# Reading a Nanobody Interface, One Mutant at a Time

The target is osmotically inducible protein OsmC from Methanosarcina.

Target sequence, numbered sequentially along the chain: MQFVAENSTGYKIPIEPAISMGGSGKIPNPIDYLLAGLGGCTGIKMIMDISGKGFKVDSFTMRVDGTKSKAPSGIFEKLHLVITLSGDVDDRTVAEVIEETIMHTCPVATMFRKTMEITWEHHIIE

Starting nanobody (the binder), numbered the same way: DVQLQESGGGLVQAGGSLRLSCAASGSISDFYSMGWWRQAPGKEREFVARITSDGKIRLADSVKGRFTISIDSAENTLALQMNRLKPEDTAVYYCFALSRKDYWGQGTQVTVSS

Modelled complex:
Amino acid sequence: MQFVAENSTGYKIPIEPAISMGGSGKIPNPIDYLLAGLGGCTGIKMIMDISGKGFKVDSFTMRVDGTKSKAPSGIFEKLHLVITLSGDVDDRTVAEVIEETIMHTCPVATMFRKTMEITWEHHIIE
Amino acid sequence: DVQLQESGGGLVQAGGSLRLSCAASGSISDFYSMGWWRQAPGKEREFVARITSDGKIRLADSVKGRFTISIDSAENTLALQMNRLKPEDTAVYYCFALSRKDYWGQGTQVTVSS
Repeated sequence: MQFVAENSTGYKIPIEPAISMGGSGKIPNPIDYLLAGLGGCTGIKMIMDISGKGFKVDSFTMRVDGTKSKAPSGIFEKLHLVITLSGDVDDRTVAEVIEETIMHTCPVATMFRKTMEITWEHHIIE
Repeated sequence: DVQLQESGGGLVQAGGSLRLSCAASGSISDFYSMGWWRQAPGKEREFVARITSDGKIRLADSVKGRFTISIDSAENTLALQMNRLKPEDTAVYYCFALSRKDYWGQGTQVTVSS
């Protein structure tokens, strides 16, 4: 079973069930897109804010690790964001931008925090 | 609660030089970094130069080799030395200081005539 969402500009977004529910594993499931929305919203804002402070981000990746409730609903209890970046950046500035983004300025993160805990760590490489 | 005051703007002919200064109400050593941004009429504000508290300098590609950023700790000021000015450098120049908050000056006009 495959769904195709379409946005207002006609871009098509394929969606399958999770593998455990009969999906192929080759098309993202609904939860994959939900977490990608969180990562995208926070990541874009972080990069823009770091750049706006006179620094330069050369690479940026994020892994989102989820911990589910044992309750029958099985919703996420906690998400942990592992943020890895490189460039002409300052560790204090990066740490403060990440906190500001997750705790205050990203609307997607704010929505998620109403139902779950978000924690994070960051790593500056090369 | 931090105040930044720019000075040194004005009118200059192409090829000329100007030195901008920014005085801070608090100790400059308390900031993570300081820098300069500029905004030309009808354009977005753009990065010019930044210096961190440990002395790391970044310059926009468009000003490398022409502009120099420095901190005078004794005078508690940030400076931007602008050489070989071009009409494209015409803008309002803003002093920027970073700590837990972003602080901006009021801006000083630099006009480069041909």

Every structure and every verdict below comes from computation, and no experiment stands behind any of them.

## 1. Tyr32, Arg50 and Arg58

Problem: True or false: tryptophan in place of Tyr32, histidine in place of Arg50 and tyrosine in place of Arg58, made together, would boost the binder's predicted affinity for the target. Position 32 is in CDR1; the other two are in CDR2.

Solution: False; predicted affinity goes down, by a large margin. In the starting design, the binder's Tyr32 packs against the target's Arg92 and Glu96 and hydrogen-bonds to Glu96. Arg50 pairs with Asp88, and both arginines hydrogen-bond to the target's backbone. None of the three replacements can be placed with confidence. Losing two positive charges probably hurts, but the mutant cannot say which mutation matters most. The starting design remains the running best.

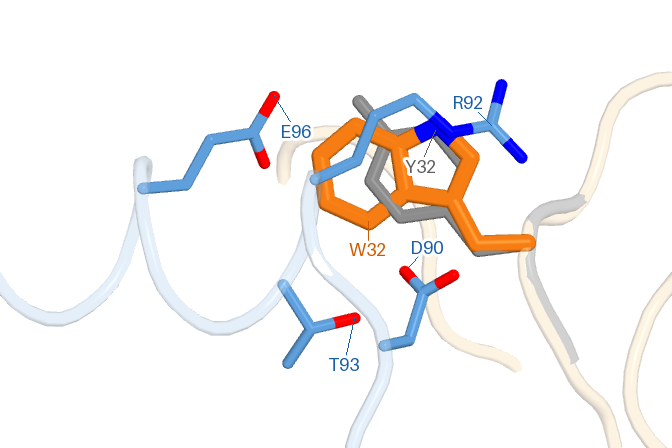
Close-up of tryptophan in place of Tyr32, laid onto the earlier design's pose, with the old side chain gray, the new one orange and the target's Asp90, Arg92, Thr93 and Glu96 blue. Here and below, any dashes link polar atoms that lie close in one sampled model; the description keeps to bonds found in a majority of the models.

## 2. Arg50

Problem: Would you be so kind as to tell me whether the mutant with asparagine in place of Arg50, in CDR2, is predicted to bind the target more tightly or more loosely than the running best?

Solution: Far more loosely, by prediction. The binder's Arg50 forms a salt bridge with the target's Asp88, hydrogen-bonds to the backbone of Gly54 and lies against Phe55. The model finds no reliable placement for Asn50. Asparagine is shorter and uncharged, so it likely cannot replace the pairing with Asp88. The mutation is dropped.

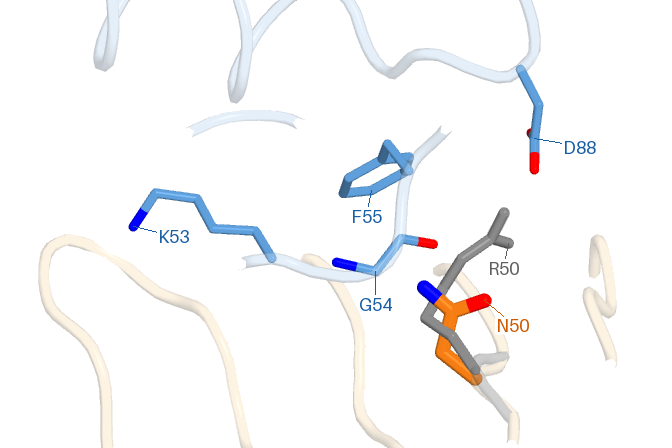
Close-up of asparagine in place of Arg50, laid onto the earlier design's pose, with the target's Lys53, Gly54, Phe55 and Asp88.

## 3. Ser53

Problem: For predicted binding to the target, is valine in place of Ser53, in CDR2, an upgrade or a downgrade?

Solution: Neither; it is a predicted sideways move. The binder's Ser53 only grazes the target's Arg92, and Val53 makes no lasting contact with the target at all. With so little there to begin with, little seems to be lost, and an uncharged valine has nothing particular to offer a charged arginine. Ser53 stays in the running best.

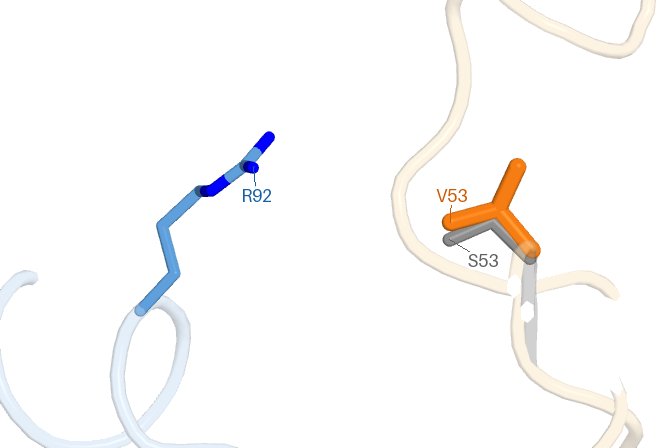
Close-up of valine in place of Ser53, with the target's Arg92.

## 4. Ser33

Problem: Rate glutamine in place of Ser33, in CDR1: is it predicted to help, hurt or be neutral?

Solution: It hurts, and the predicted loss is large. The binder's Ser33 has only slight contact with the target's Lys53 and Phe55, so no strong bond is being broken. Gln33 has no dependable modelled position. Glutamine is considerably bigger than serine, and a likely reason is that this spot has little room for the extra bulk. The running best keeps Ser33.

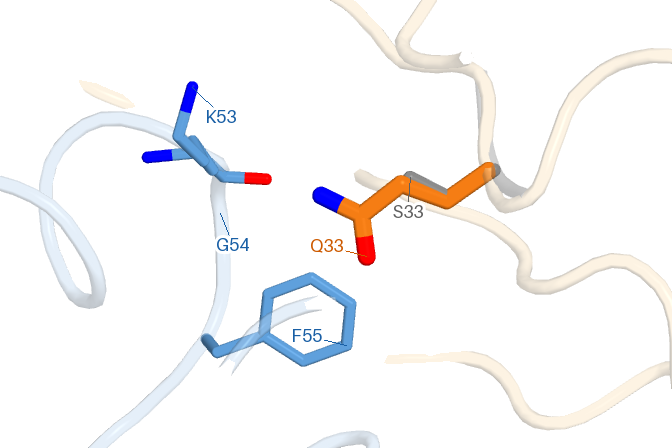
Close-up of glutamine in place of Ser33, laid onto the earlier design's pose, with the target's Lys53, Gly54 and Phe55.

## 5. Ser99

Problem: Is the predicted interaction with the target likely to be reinforced by valine in place of Ser99, in CDR3?

Solution: No, it is likely undermined, and severely. This is a surprise on paper, because the binder's Ser99 makes only marginal contact with the target's Glu96. Val99 cannot be placed confidently. Valine does give up serine's polar group, but the contacts are too thin to explain so large a drop. The mutation is not kept.

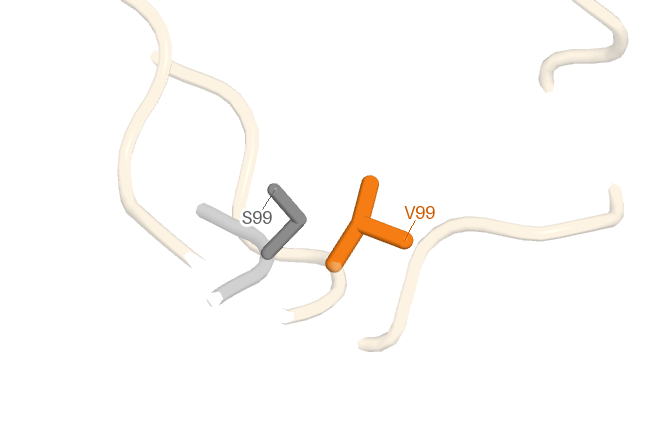
Close-up of valine in place of Ser99, where no target residue is close enough to be drawn.

## 6. Leu98

Problem: True or false: isoleucine in place of Leu98, in CDR3, would raise the binder's predicted affinity for the target.

Solution: False; predicted affinity goes down, plainly though not drastically. The binder's Leu98 nestles against the target's Lys53 and Thr93, while Ile98 has no trustworthy pose. The two side chains are equally large and equally hydrophobic, so only their shape differs. That may matter here, but the contacts do not settle it. Leu98 stays.

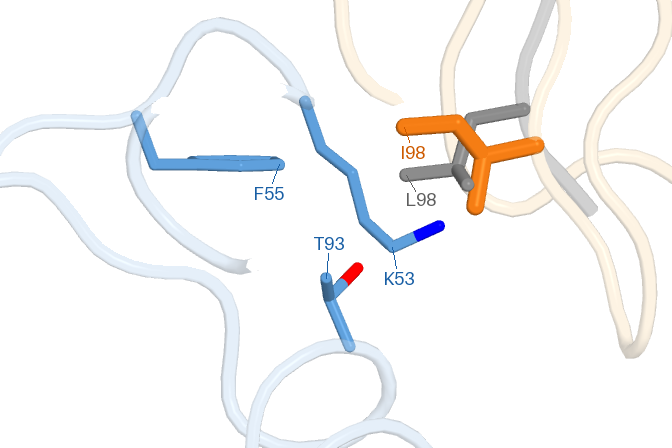
Close-up of isoleucine in place of Leu98, with the target's Lys53, Phe55 and Thr93.

## 7. Arg50, Arg58 and Ser99

Problem: Take a mutant with histidine in place of Arg50, glutamine in place of Arg58 and threonine in place of Ser99. Would you kindly say whether it is predicted to bind more tightly or more loosely than the running best?

Solution: Much more loosely, by prediction. The binder's Arg50 bridges to the target's Asp88, and Arg58 hydrogen-bonds to the backbone of Gly54 and Phe55 while resting on Lys56. Ser99 has only a faint contact with Glu96. All three newcomers lack a confident position. The loss of positive charge in CDR2 is a reasonable suspect, though the blame cannot be divided among the three. All are discarded.

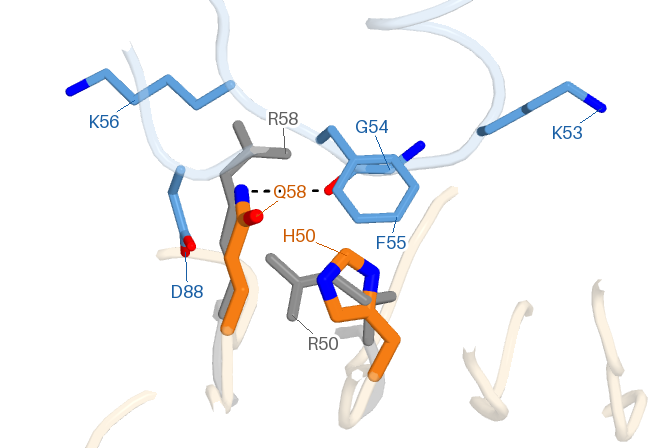
Close-up of histidine in place of Arg50 and glutamine in place of Arg58, with the target's Lys53, Gly54, Phe55, Lys56 and Asp88.

## 8. Tyr32, Leu98 and Asp102

Problem: For predicted binding to the target, is the mutant with asparagine in place of Tyr32, valine in place of Leu98 and glutamine in place of Asp102 an upgrade or a downgrade? The first position is in CDR1, the others in CDR3.

Solution: A downgrade, by prediction, and a clear one. The binder's Tyr32 covers the target's Arg92 and Glu96, Leu98 sits on Lys53 and Thr93, and Asp102 forms a salt bridge with Lys53. No replacement has a confident pose. The mutant gives up an aromatic ring, some hydrophobic bulk and a negative charge, and any of these could contribute. The running best is unchanged.

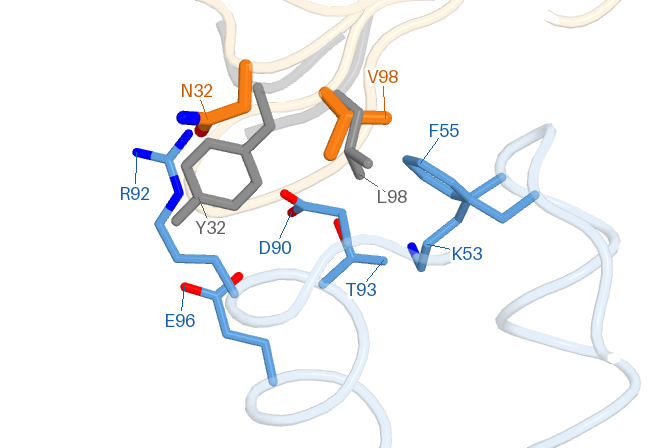
Close-up of asparagine in place of Tyr32 and valine in place of Leu98, laid onto the earlier design's pose, with the target's Lys53, Phe55, Asp90, Arg92, Thr93 and Glu96.

## 9. Tyr32

Problem: Rate glycine in place of Tyr32, in CDR1: is it predicted to help, hurt or be neutral?

Solution: It hurts, with a large predicted loss. The binder's Tyr32 packs against the target's Arg92 and Glu96 and hydrogen-bonds to Glu96. Glycine has no side chain with which to do either, which is probably reason enough, and the model cannot place it confidently. This mutant changes position 32 alone, so here the loss belongs to that position. Tyr32 stays.

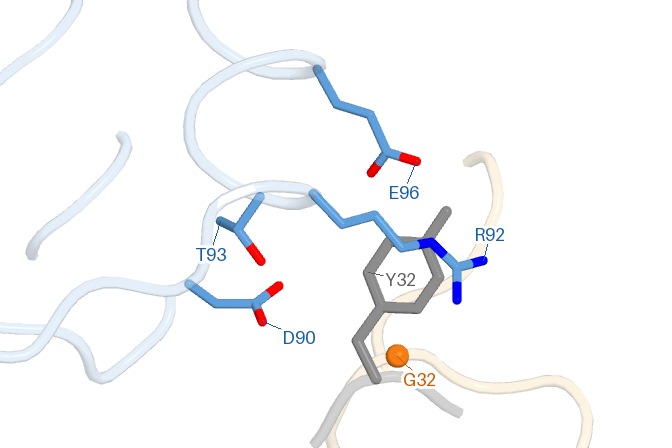
Close-up of glycine in place of Tyr32, with the target's Asp90, Arg92, Thr93 and Glu96.

## 10. Ser53

Problem: Is the predicted interaction with the target likely to be reinforced by aspartate in place of Ser53, in CDR2?

Solution: Yes, likely reinforced, by a plain margin. Where the binder's Ser53 merely grazes the target's Arg92, Asp53 forms a salt bridge with it. Opposite charges attract, which probably outweighs a loss nearby: the binder's Arg58 no longer hydrogen-bonds to the backbone of Phe55. The running best now carries Asp53.

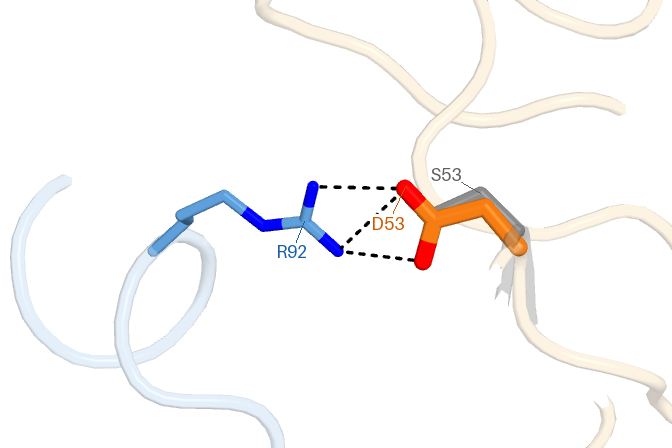
Close-up of aspartate in place of Ser53, with the target's Arg92.

## 11. Arg58

Problem: True or false: lysine in place of Arg58, in CDR2, would boost the running best's predicted affinity for the target.

Solution: False; predicted affinity drops sharply. In the running best, the binder's Arg58 hydrogen-bonds to the backbone of the target's Gly54 and packs against Lys56. Lys58 has no confident pose. Lysine keeps the positive charge, so charge alone appears insufficient; arginine's larger polar group may be what the site needs. Arg58 is retained.

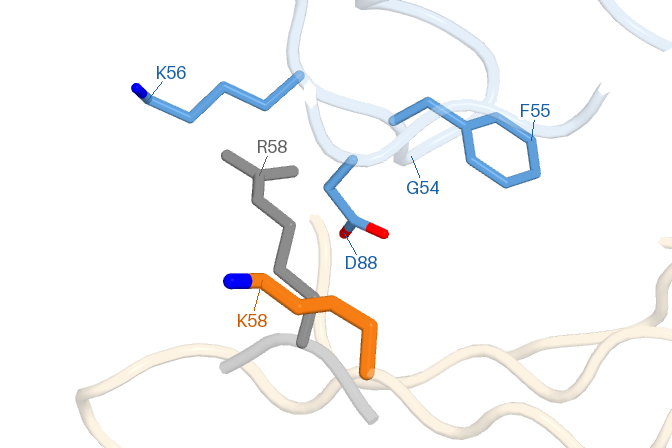
Close-up of lysine in place of Arg58, with the target's Gly54, Phe55, Lys56 and Asp88.

## 12. Arg50

Problem: Could you tell me, please, whether the mutant with lysine in place of Arg50 is predicted to bind the target more tightly or more loosely than the running best?

Solution: Far more loosely, by prediction. The binder's Arg50 combines a salt bridge to the target's Asp88, a hydrogen bond to the backbone of Gly54 and packing on Phe55. Lys50 cannot be positioned reliably. It too is positively charged, so the site seems to need more than charge, perhaps arginine's ability to form several polar contacts at once. Arg50 remains.

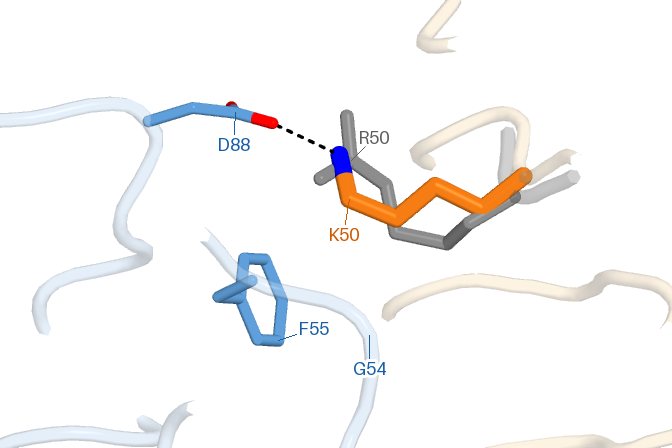
Close-up of lysine in place of Arg50, with the target's Gly54, Phe55 and Asp88.

## 13. Phe96

Problem: For predicted binding to the target, is tyrosine in place of Phe96, in CDR3, an upgrade or a downgrade?

Solution: Neither; the prediction is level. The binder's Phe96 packs on the target's Lys53, and Tyr96 does the same. Both are aromatic and similar in size, which likely explains the tie. The mutation is not carried forward here.

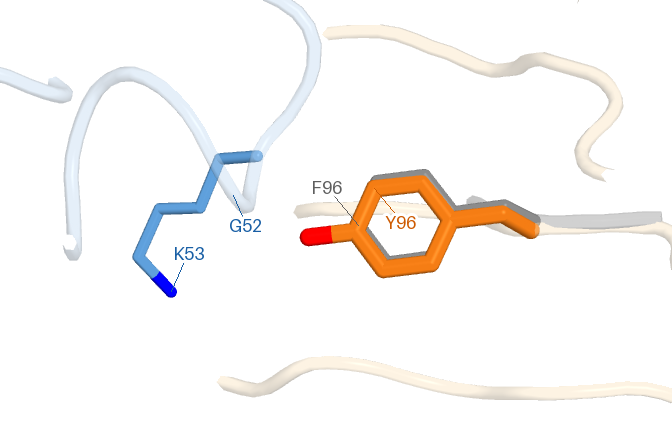
Close-up of tyrosine in place of Phe96, with the target's Gly52 and Lys53.

## 14. Tyr32, Phe96 and Arg100

Problem: Rate this trio: tryptophan in place of Tyr32, tyrosine in place of Phe96 and lysine in place of Arg100. Is it predicted to help, hurt or be neutral? Position 100 is in CDR3.

Solution: It helps, by a plain predicted margin. Trp32 touches the target's Arg92, Thr93 and Glu96, adding Thr93 but giving up Tyr32's hydrogen bond to Glu96. Tyr96 still packs on Lys53. Lys100 still packs on Glu96, without Arg100's salt bridge. Tryptophan's broad aromatic surface may supply the gain, but the trio was not taken apart. All three mutations join Asp53 in the running best.

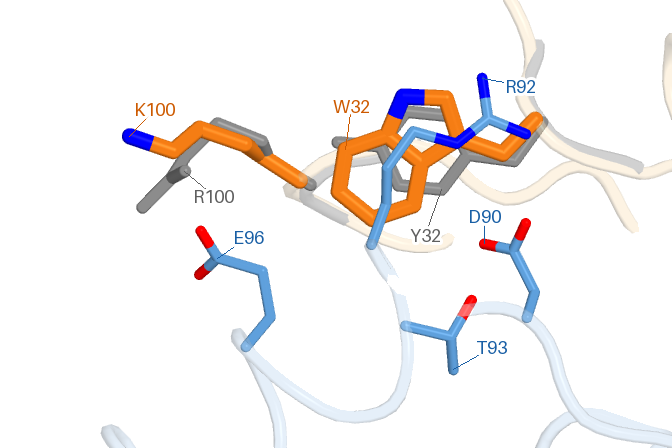
Close-up of tryptophan in place of Tyr32 and lysine in place of Arg100, with the target's Asp90, Arg92, Thr93 and Glu96.

## 15. Arg50

Problem: Is the predicted interaction with the target likely to be reinforced by tryptophan in place of Arg50?

Solution: No, likely undermined, and badly. The binder's Arg50 bridges to the target's Asp88, hydrogen-bonds to the backbone of Gly54 and packs on Gly54 and Phe55. Trp50 has no confident placement. Tryptophan offers a large aromatic surface but no positive charge for Asp88, a likely cause of the loss. Arg50 stays.

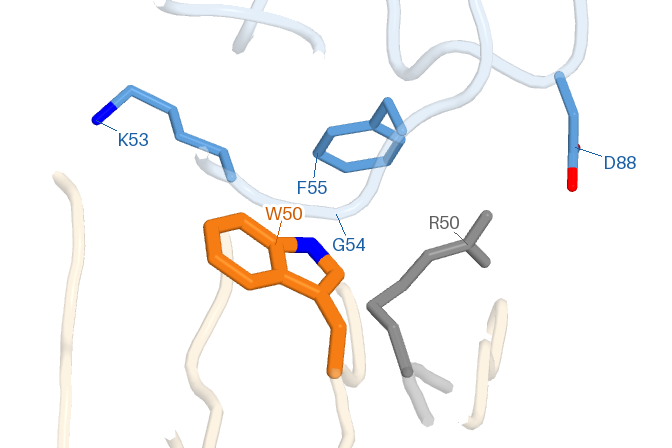
Close-up of tryptophan in place of Arg50, with the target's Lys53, Gly54, Phe55 and Asp88.

## 16. Leu98

Problem: True or false: tyrosine in place of Leu98, in CDR3, would raise the running best's predicted affinity for the target.

Solution: True; predicted affinity goes up, by a plain margin. The binder's Leu98 and Tyr98 both pack on the target's Lys53 and Thr93, so the list of partners does not change. Tyrosine's larger aromatic side chain may simply cover them better. Tyr98 is carried forward.

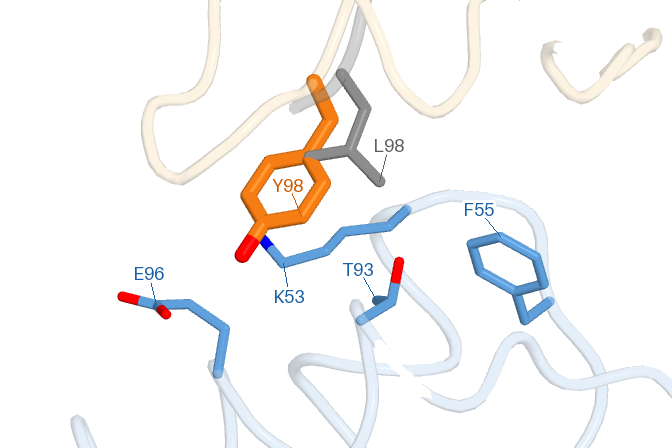
Close-up of tyrosine in place of Leu98, with the target's Lys53, Phe55, Thr93 and Glu96.

## The overall best

The last mutant is the overall best, predicted to be far better than the starting design. It carries Trp32, Asp53, Tyr96, Tyr98 and Lys100.

Final nanobody sequence: DVQLQESGGGLVQAGGSLRLSCAASGSISDFWSMGWWRQAPGKEREFVARITDDGKIRLADSVKGRFTISIDSAENTLALQMNRLKPEDTAVYYCYAYSKKDYWGQGTQVTVSS

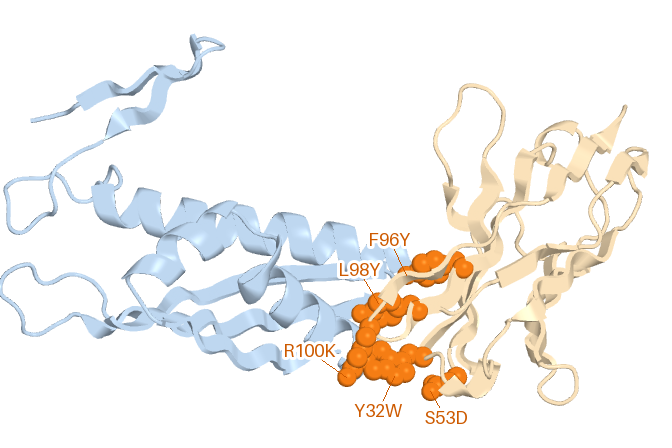
The whole final complex, with the target pale blue, the binder pale orange and the side chains that differ from the start shown as orange spheres.

## What this target wants from a binder

The predictions favor arginine at binder positions 50 and 58, facing the target's Gly54 backbone, with Asp88 near the first and Lys56 near the second. Lysine fails at both when tested alone, so positive charge is not enough. Asparagine and tryptophan also fail alone at 50.

Near the target's Arg92, they favor a negative charge at position 53: aspartate gains where valine merely ties. Position 32 wants a side chain with reach, since glycine alone costs a great deal. Tryptophan there appears in one losing group and one winning group, so its own value is unproven.

Against the target's Lys53, an aromatic residue suits position 96, with phenylalanine and tyrosine level. Tyrosine is the best choice seen at 98, and isoleucine is worse than leucine. Asp102 pairs with Lys53 and looks worth keeping, though it was changed only within a group. Lysine at 100, packed on Glu96, is likewise supported only as part of a group.

What to avoid, by the same predictions, is disturbing Ser33 and Ser99. Both touch the target lightly, yet glutamine at 33 and valine at 99 are each costly. A small contact is not proof that a position is free to change.